Minibinder design against arrestin domain-containing protein 2

The target is arrestin domain-containing protein 2 from Cacopsylla melanoneura, possibly a single domain of it.

Target sequence: MDDNFRIDFETPSSVYHAGQTVAGRVFLNLQGKPTKKFKAVRIVSTGESTADLKKYEIFWTSSEKYFKYNLFRSQVEEGLPRGVDTEDVYLYPFSLTLPTTIPPSYEGQHGYVRYRVLATVEWAWKCNWNTEKVFLVVNPSDVNAEMKAKVEPIYQEVVKSLKARVEQHAYQDLEKMREDRKCQEEE

Starting binder sequence: MFEKQLKLIEEELEKNPPFAQSYLFSLLDLKDEAEKRGEKEIVEKVDKVLNKYLKKIKKKKKQ

The predicted pose of the binder on its target:
Amino acid sequence: MDDNFRIDFETPSSVYHAGQTVAGRVFLNLQGKPTKKFKAVRIVSTGESTADLKKYEIFWTSSEKYFKYNLFRSQVEEGLPRGVDTEDVYLYPFSLTLPTTIPPSYEGQHGYVRYRVLATVEWAWKCNWNTEKVFLVVNPSDVNAEMKAKVEPIYQEVVKSLKARVEQHAYQDLEKMREDRKCQEEE
Amino acid sequence: MFEKQLKLIEEELEKNPPFAQSYLFSLLDLKDEAEKRGEKEIVEKVDKVLNKYLKKIKKKKKQ
């Protein structure tokens, strides 16, 4: 986990329903860095699916994009962005209301349905910094009122399984960000 | 259980929904579970629905 550039959701579980509001903040700590002047910070959220159907002789990637929201973009003011400006530490809040018609998160051998927030620090003369954090969309509407209390443990096991699978993919993205940071630090 | 789920998935796919891949994933997972349990009649029914949808995908790509 990169403690200097991260995305934190207000809801610690990072689990949501369609139509719910996803809120959080981007934390950027530049203390102790050789260069502290950046051009912009961008925050984007996407929801999309990708299918792997090679087993059925479909050899192209089939993708569906449910949304792409530009949640935030800083404006450069004499080298400092808007935000909490305390000793080169910046906080950028974000909020989005999910569409009501999006499908639940899915991770399987046939493909995936993924929801994420992506943050980017743009620099004038080095590689951009990127970080992302996935969140889950679940559908509890399959449970009638009579059974809600009895099925809650099953619901939590489904959420745990989904989190484990999406966290594995987020680990791969973090390794890519470490390579980008090596590029930026070699200035 | 399987038959009800398959009927619902088929009905949604026939509507040409904007987010069809989620229903496709449900269909494929239903097939995997039916194969695991040896429900051969259900697998055959699922394959009919699946092949119909796959033909639609192949036609759209060729355009």
């Amino acid at each position: 986990m990169d403690d200097n550039f991260r995305i934190d959701f207000e809801t610690p579980s990072s689990v949501y329903h369609a139509g719910q509001t996803v809120a959080g903040r981007v934390f950027l700590n530049l203390q102790g860095k050789p260069t502290k002047k950046f051009k912009a910070v961008r925050i984007v959220s996407t929801g999309e699916s990708t299918a792997d159907l090679k087993k059925y002789e479909i050899f192209w990637t089939s993708s569906e994009k449910y949304f792409k929201y530009n949640l935030f973009r800083s404006q450069v003011e004499e080298g400092l962005p808007r935000g909490v400006d305390t000793e080169d530490v910046y906080l950028y809040p974000f909020s989005l209301t999910l569409p009501t018609t999006i499908p639940p998160s899915y991770e399987g051998q046939h493909g995936y349905v993924r929801y994420r927030v992506l943050a980017t620090v743009e620099w004038a003369w080095k590689c951009n910094w990127n970080t992302e954090k996935v969140f889950l969309v679940v559908n509890p509407s399959d449970v009638n009122a009579e059974m809600k209390a009895k099925v809650e443990p099953i619901y939590q096991e489904v959420v745990k399984s989904l989190k484990a699978r999406v966290e594995q993919h987020a680990y791969q993205d973090l390794e890519k960000m470490r390579e980008d940071r090596k590029c930026q630090e070699e200035e | 259980m399987f038959e009800k789920q398959l009927k619902l998935i088929e009905e949604e796919l026939e509507k040409n929904p904007p987010f069809a891949q989620s229903y496709l994933f449900s269909l494929l997972d239903l097939k995997d579970e039916a194969e695991k349990r040896g429900e051969k009649e259900i697998v055959e029914k699922v394959d009919k629905v699946l092949n119909k949808y796959l033909k639609k995908i192949k036609k759209k790509k060729k355009q």

All structures and binding outcomes described here are computed predictions, not experimental measurements.

1. The starting binder is our first template, and the first design is F25L/D32S/K61W. On binder helix 2, Phe25 sits among the target's Ala51, Tyr106 and His110 to Val113, and Asp32 hydrogen-bonds to Gln109 and His110; on helix 3, Lys61 leans on target Trp60. Together, the changes compromise the predicted affinity. No reliable pose emerges. Losing both an aromatic ring and a carboxylate could be costly, but the three effects cannot be separated.

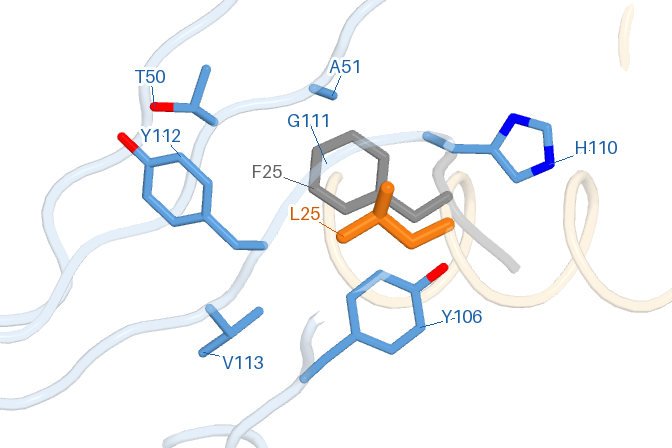
F25L near target Ala51, Tyr106 and His110 to Val113, with the old side chain gray, the new one orange and target residues blue. The close-ups each come from a single predicted structure, whose polar contacts are dashed; the description keeps to bonds found in a majority of the models.

2. I57V shortens a helix 3 residue that rests against target Ile58. Predicted affinity goes down. The complex cannot be modelled with confidence, though valine has one carbon fewer and may fall short of this hydrophobic contact.

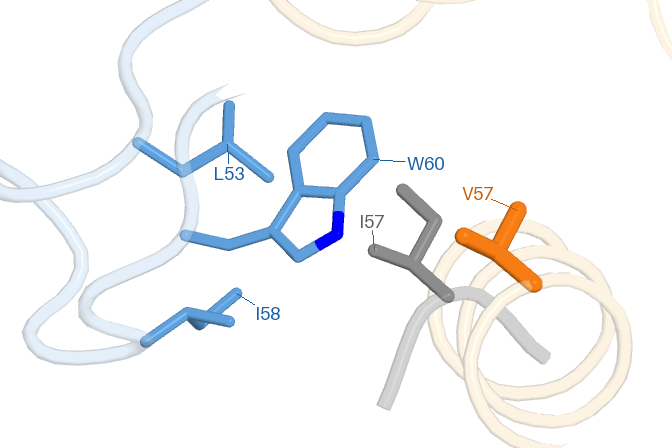
I57V with target Leu53, Ile58 and Trp60.

3. S22L replaces a small polar residue on helix 2 that lies against target Pro103. The change decreases the binder's computed affinity for the target. With no dependable pose to inspect, I can only suggest that a branched, purely hydrophobic side chain suits this spot poorly.

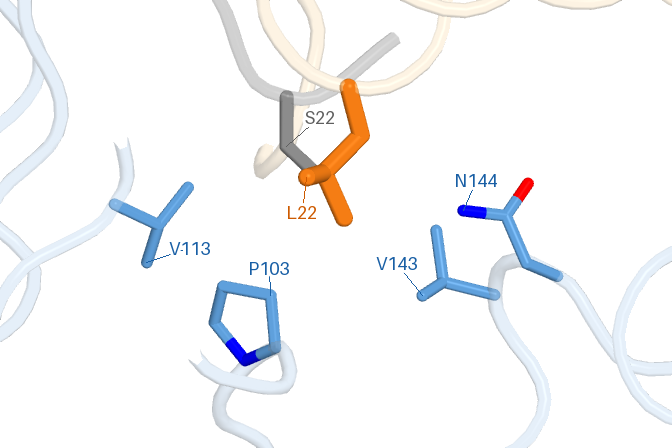
S22L with target Pro103, Val113, Val143 and Asn144.

4. L24W alters the helix 2 leucine that meets target Leu53. Relative to the template, it makes the predicted interaction much weaker. The binder finds no convincing placement, perhaps because a rigid indole cannot fit where two leucines met.

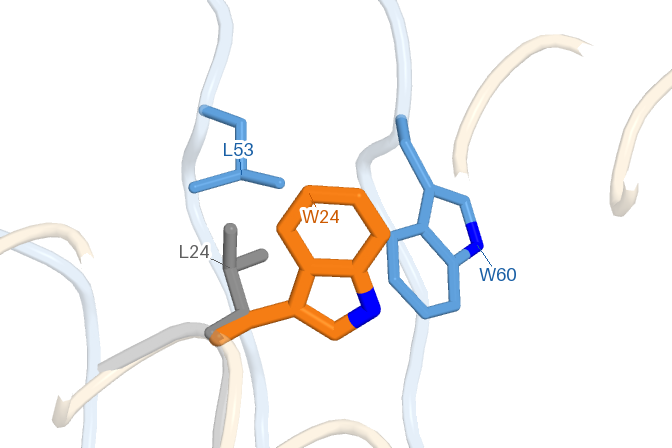
L24W with target Leu53 and Trp60.

5. L28Y comes one helical turn further along, where the binder's leucine touches target Tyr56 and His110. In terms of predicted binding, it is a large step backward. The pose is uncertain, but the space beside those two rings may need a more compact or pliable side chain.

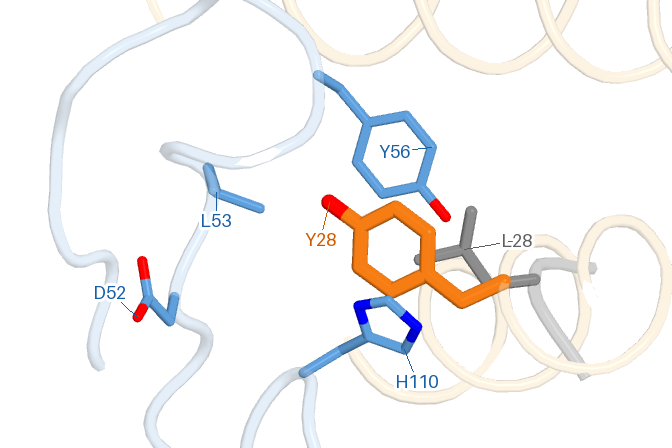
L28Y with target Asp52, Leu53, Tyr56 and His110.

6. F25W enlarges the binder ring held among target Ala51, Tyr106 and His110 to Val113. The resulting affinity is predicted to be severely compromised. There is no trustworthy pose, and my guess is that this pocket is too narrow for a fused double ring.

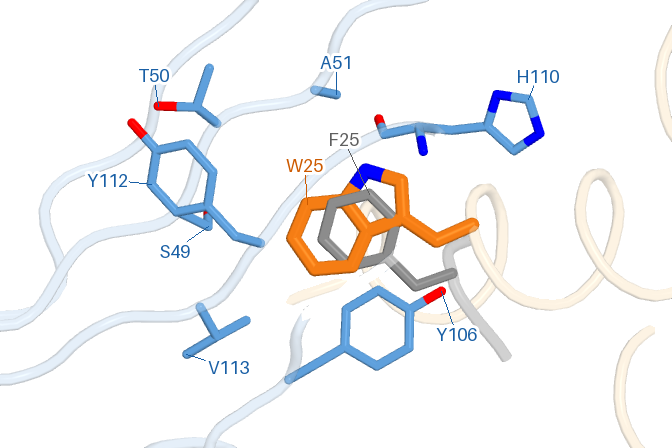
F25W with target Ala51, Tyr106, His110, Tyr112 and Val113.

7. F19Y/L28M changes Phe19, which lies in the loop before helix 2 against target Tyr66, Thr101 and Pro103, along with Leu28, the neighbor of target Tyr56 and His110. Predicted affinity goes up, and this becomes the template. Tyr19 keeps the old contacts and adds target Ile102, Met28 additionally reaches target Leu53, and binder Gln21 now touches target Ala51. Broader packing plausibly explains the gain, though neither change can be credited alone.

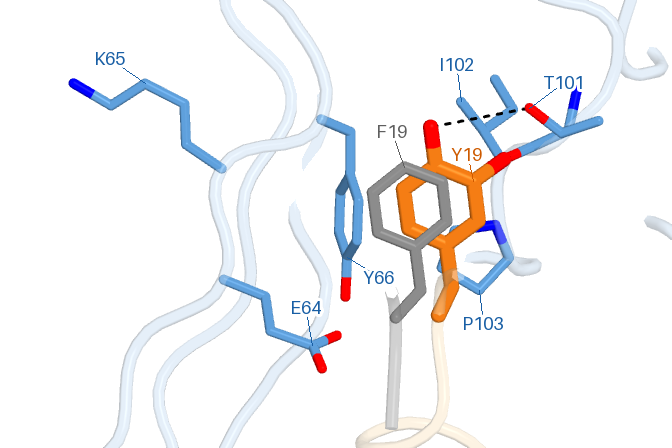
F19Y with target Tyr66, Thr101, Ile102 and Pro103.

8. Q21H acts near the start of helix 2. Here the binder's glutamine hydrogen-bonds to target Ser49 and Ser62, including the Ser62 backbone, and lies against Ala51, Ser62 and Glu64. The change increases the computed affinity and is carried into the template. His21 gives up the bond to the Ser62 backbone but still bonds to both serines, and its packing extends to Ser49, Thr50 and Ser63. A flat, polar ring probably covers these strands better than an amide does. Elsewhere, binder Lys31 gains a hydrogen bond to target Tyr56, while Tyr19 leaves target Thr101 to Pro103.

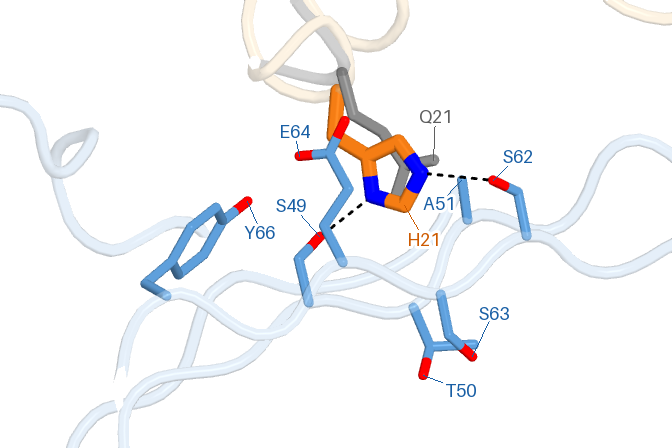
Q21H with target Ser49 to Ala51 and Ser62 to Glu64.

9. F25Y/K31P/L50K alters the binder's pocket-bound Phe25 and two partners of target Tyr56: Lys31 hydrogen-bonds to it, and Leu50 rests on it from helix 3. The modelled interaction is much weaker than the template's. No credible pose results. Proline may disrupt helix 2, and lysine puts a charge at a hydrophobic contact, but neither is tested alone.

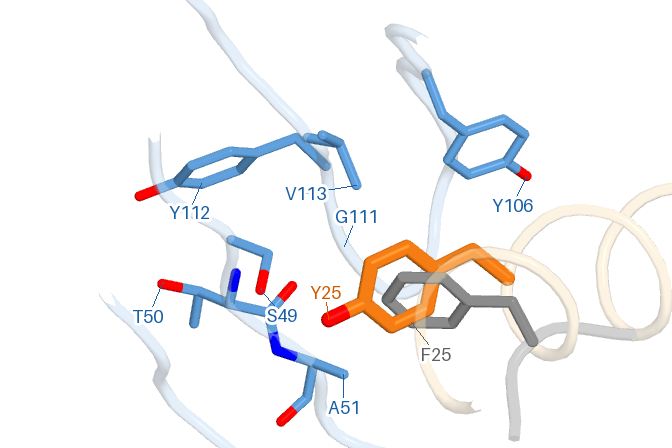
F25Y with target Ser49, Ala51, Tyr106 and Gly111 to Val113.

10. A20V/F25Y/K61P combines changes at binder Ala20, whose backbone hydrogen-bonds to target Glu64, at Phe25 in its pocket, and at Lys61, which has no lasting target contact in this template. For predicted binding, this is neither a gain nor a loss, so the template stays. Val20 keeps the backbone bond, and Pro61 makes no stable contact. Tyr25 retains the pocket contacts and adds hydrogen bonds to target Ser49 and the backbone of Thr50 and Tyr112. Losses may offset these, since His21 leaves target Thr50, and binder Lys31 loses its bond to Tyr56 and approaches the like charge of target Lys55. Tyrosine can evidently fit here, which points toward K31P or L50K as the trouble in design 9.

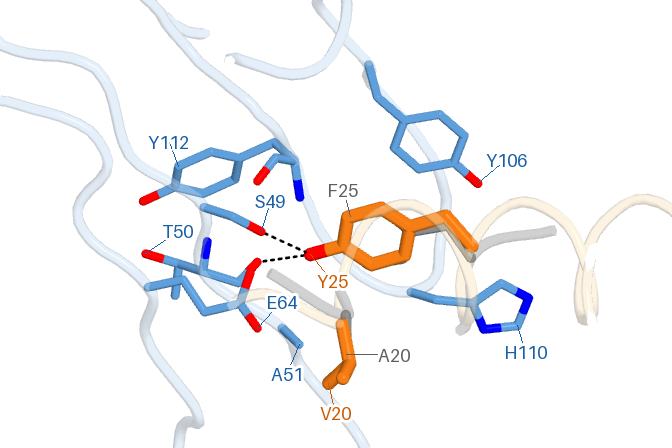
F25Y and A20V with target Ser49, Thr50, Glu64, Tyr106 and Tyr112.

11. H21Y/F25L/N51K changes the binder's His21 on the serine-bearing strands, Phe25 in the pocket, and Asn51, which only grazes target Tyr56 from helix 3. The expected affinity is heavily compromised, and the pose is unresolved. Tyrosine may be too long to reproduce histidine's hydrogen bonds, and leucine may underfill the pocket, although the combination proves neither.

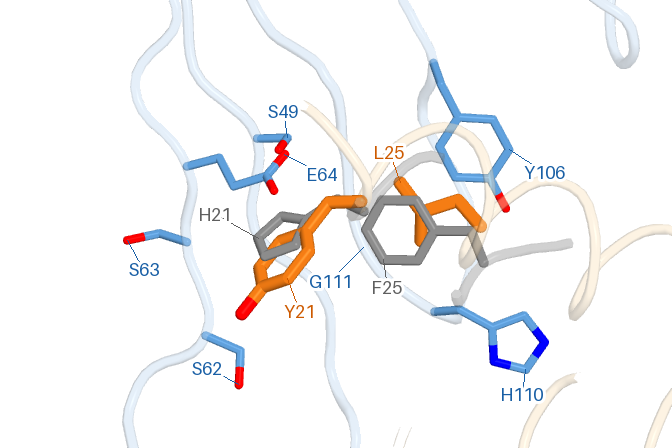
H21Y and F25L with target Ser49, Ser62, Glu64, Tyr106 and His110.

12. Y19F/H21Q/N51K restores the starting residues in place of binder Tyr19, now against target Glu64 and Tyr66, and His21, which bonds to target Ser49 and Ser62. It also replaces Asn51 at the edge of target Tyr56. Predicted affinity drops sharply. Phe19 returns to target Thr101 and Pro103, Gln21 keeps the serine bonds but covers less of the strands, and Lys51 finds no lasting partner. The backbone bonds from binder residues 20 and 21 to Glu64 also disappear, suggesting that this end of the helix is less securely seated.

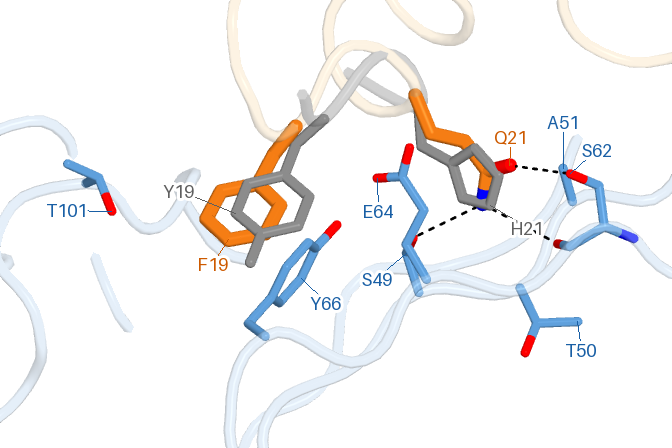
H21Q and Y19F with target Ser49, Ser62, Glu64, Tyr66 and Thr101.

13. K59E reverses a charge on helix 3, at a residue with no persistent target contact. It does not appreciably alter the computed affinity and is not kept. Glu59 also stays clear of the target, which probably explains the indifference, although binder Lys61 regains its contact with target Trp60.

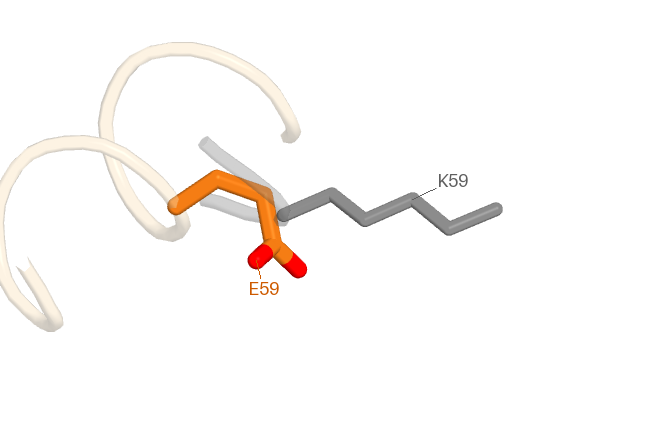
K59E, with the old binder laid onto the new pose and no target residue close enough to draw.

14. H21Q/N51K/L54I replaces binder His21 on the target strands and two helix 3 residues, Asn51 brushing target Tyr56 and Leu54 resting on it. The predicted interaction is far weaker than the template's. Yet Lys51 now lies against Tyr56, and Ile54 adds target Leu53 and Trp60, so extra contacts are no guarantee. As in design 12, Gln21 covers less surface and Ala20 loses its backbone bond to target Glu64. That fits a preference for histidine, but both designs also carry N51K, which may contribute.

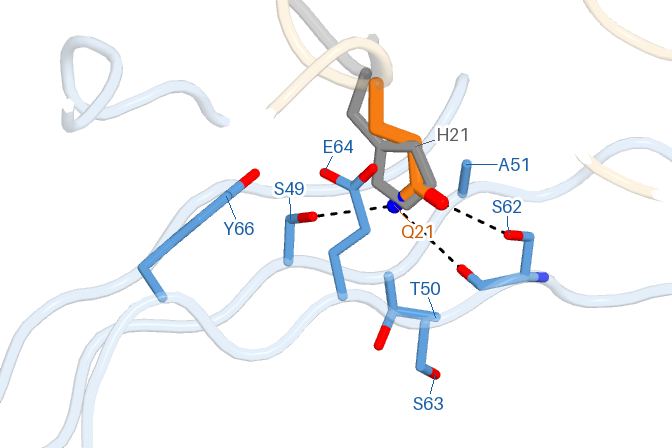
H21Q with target Ser49 to Ala51 and Ser62 to Glu64.

15. Y19R/D47E changes the binder's loop tyrosine, against target Glu64 and Tyr66, and Asp47 on helix 3, which hydrogen-bonds to target Tyr56. For modelled binding, it is a major step backward. The binder shifts on the target. Arg19 bonds to the Ser63 backbone and still touches Glu64 but leaves Tyr66, while Glu47 holds no steady contact. Losing either the ring packing or the aspartate's hydrogen bond could be responsible.

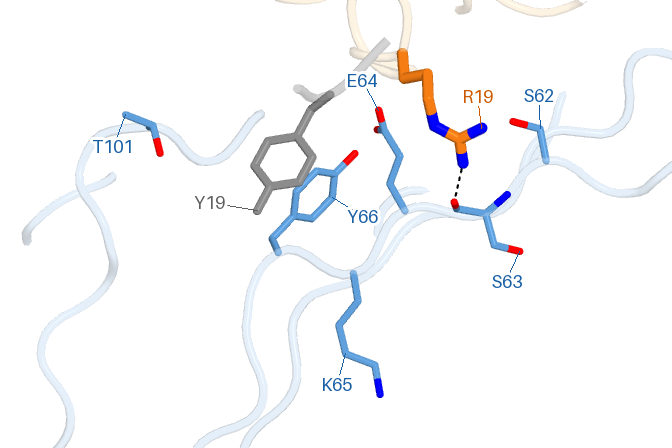
Y19R with target Ser63, Glu64, Lys65 and Tyr66.

16. A20S/S22E/M28L makes three changes along helix 2. Ala20 bonds through its backbone to target Glu64, Ser22 only skims target Pro103 and Pro104, and Met28 now touches just target His110. Predicted affinity improves, and the design becomes the template. Ser20 preserves the backbone bond, Glu22 lies along Pro103 and hydrogen-bonds to target Ser141, and Leu28 contacts Leu53, Tyr56 and His110. Binder Leu24 also gains target Trp60, and Asp32 forms a salt bridge with target Lys55, although binder Lys31 trades its bond to Tyr56 for packing and Leu50 and Leu54 leave that ring. Glutamate's polar tip may supply what leucine lacked in design 3, but the credit belongs to the set.

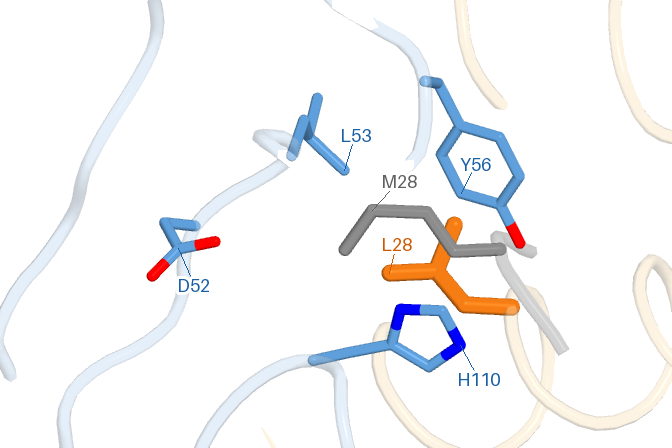
M28L with target Asp52, Leu53, Tyr56 and His110.

17. Y19H puts a smaller ring in the binder loop where tyrosine meets target Glu64 and Tyr66. Predicted affinity is essentially flat, and the template keeps Tyr19. His19 touches the same residues, suggesting that a flat ring serves here without the tyrosine hydroxyl.

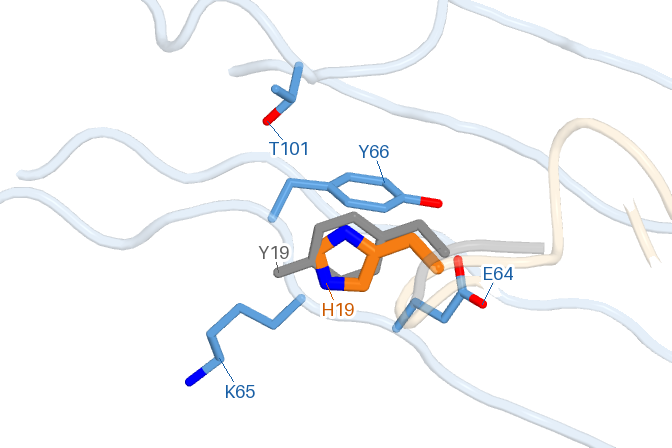
Y19H with target Glu64, Lys65, Tyr66 and Thr101.

The best overall is design 16, which has a confidently modelled interface and is predicted to bind far better than the start. Its net changes are F19Y/A20S/Q21H/S22E, with position 28 back to leucine.

Final binder sequence: MFEKQLKLIEEELEKNPPYSHEYLFSLLDLKDEAEKRGEKEIVEKVDKVLNKYLKKIKKKKKQ

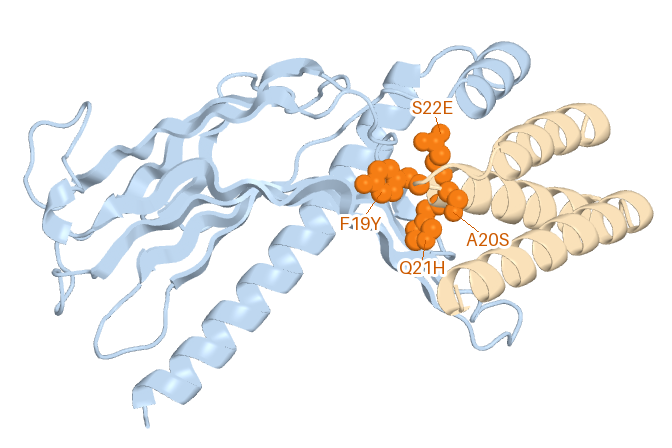
The final complex, with the target pale blue, the binder pale orange and the side chains that differ from the start as orange spheres.

For this target, the predictions favor an interface carried by binder helix 2 and the loop before it. Position 19 suits a ring, tyrosine or histidine, against target Glu64 and Tyr66. Position 20 works through its backbone and accepts alanine, serine or valine. Histidine at 21 has the clearest support, pairing hydrogen bonds to target Ser49 and Ser62 with broad packing. Position 22 appears to suit a polar residue, such as glutamate reaching target Ser141.

Further along, the models favor phenylalanine, or possibly tyrosine, in the pocket at 25, flanked by leucine at 24 and leucine or methionine at 28. Binder Asp29 bonds to target Tyr106, and Asp32 to target Lys55, Tyr56, Gln109 and His110, though neither is tested alone. Helix 3 adds hydrophobic packing around target Leu53 and Trp60, while position 59 tolerates either charge.

The predictions argue against tryptophan at 24 or 25, tyrosine at 28, leucine at 22 and valine at 57. Leucine at 25, arginine at 19, tyrosine at 21, proline at 31 and lysine at 50 or 51 are also suspect, but they appear only alongside other changes, so the case against each is less certain.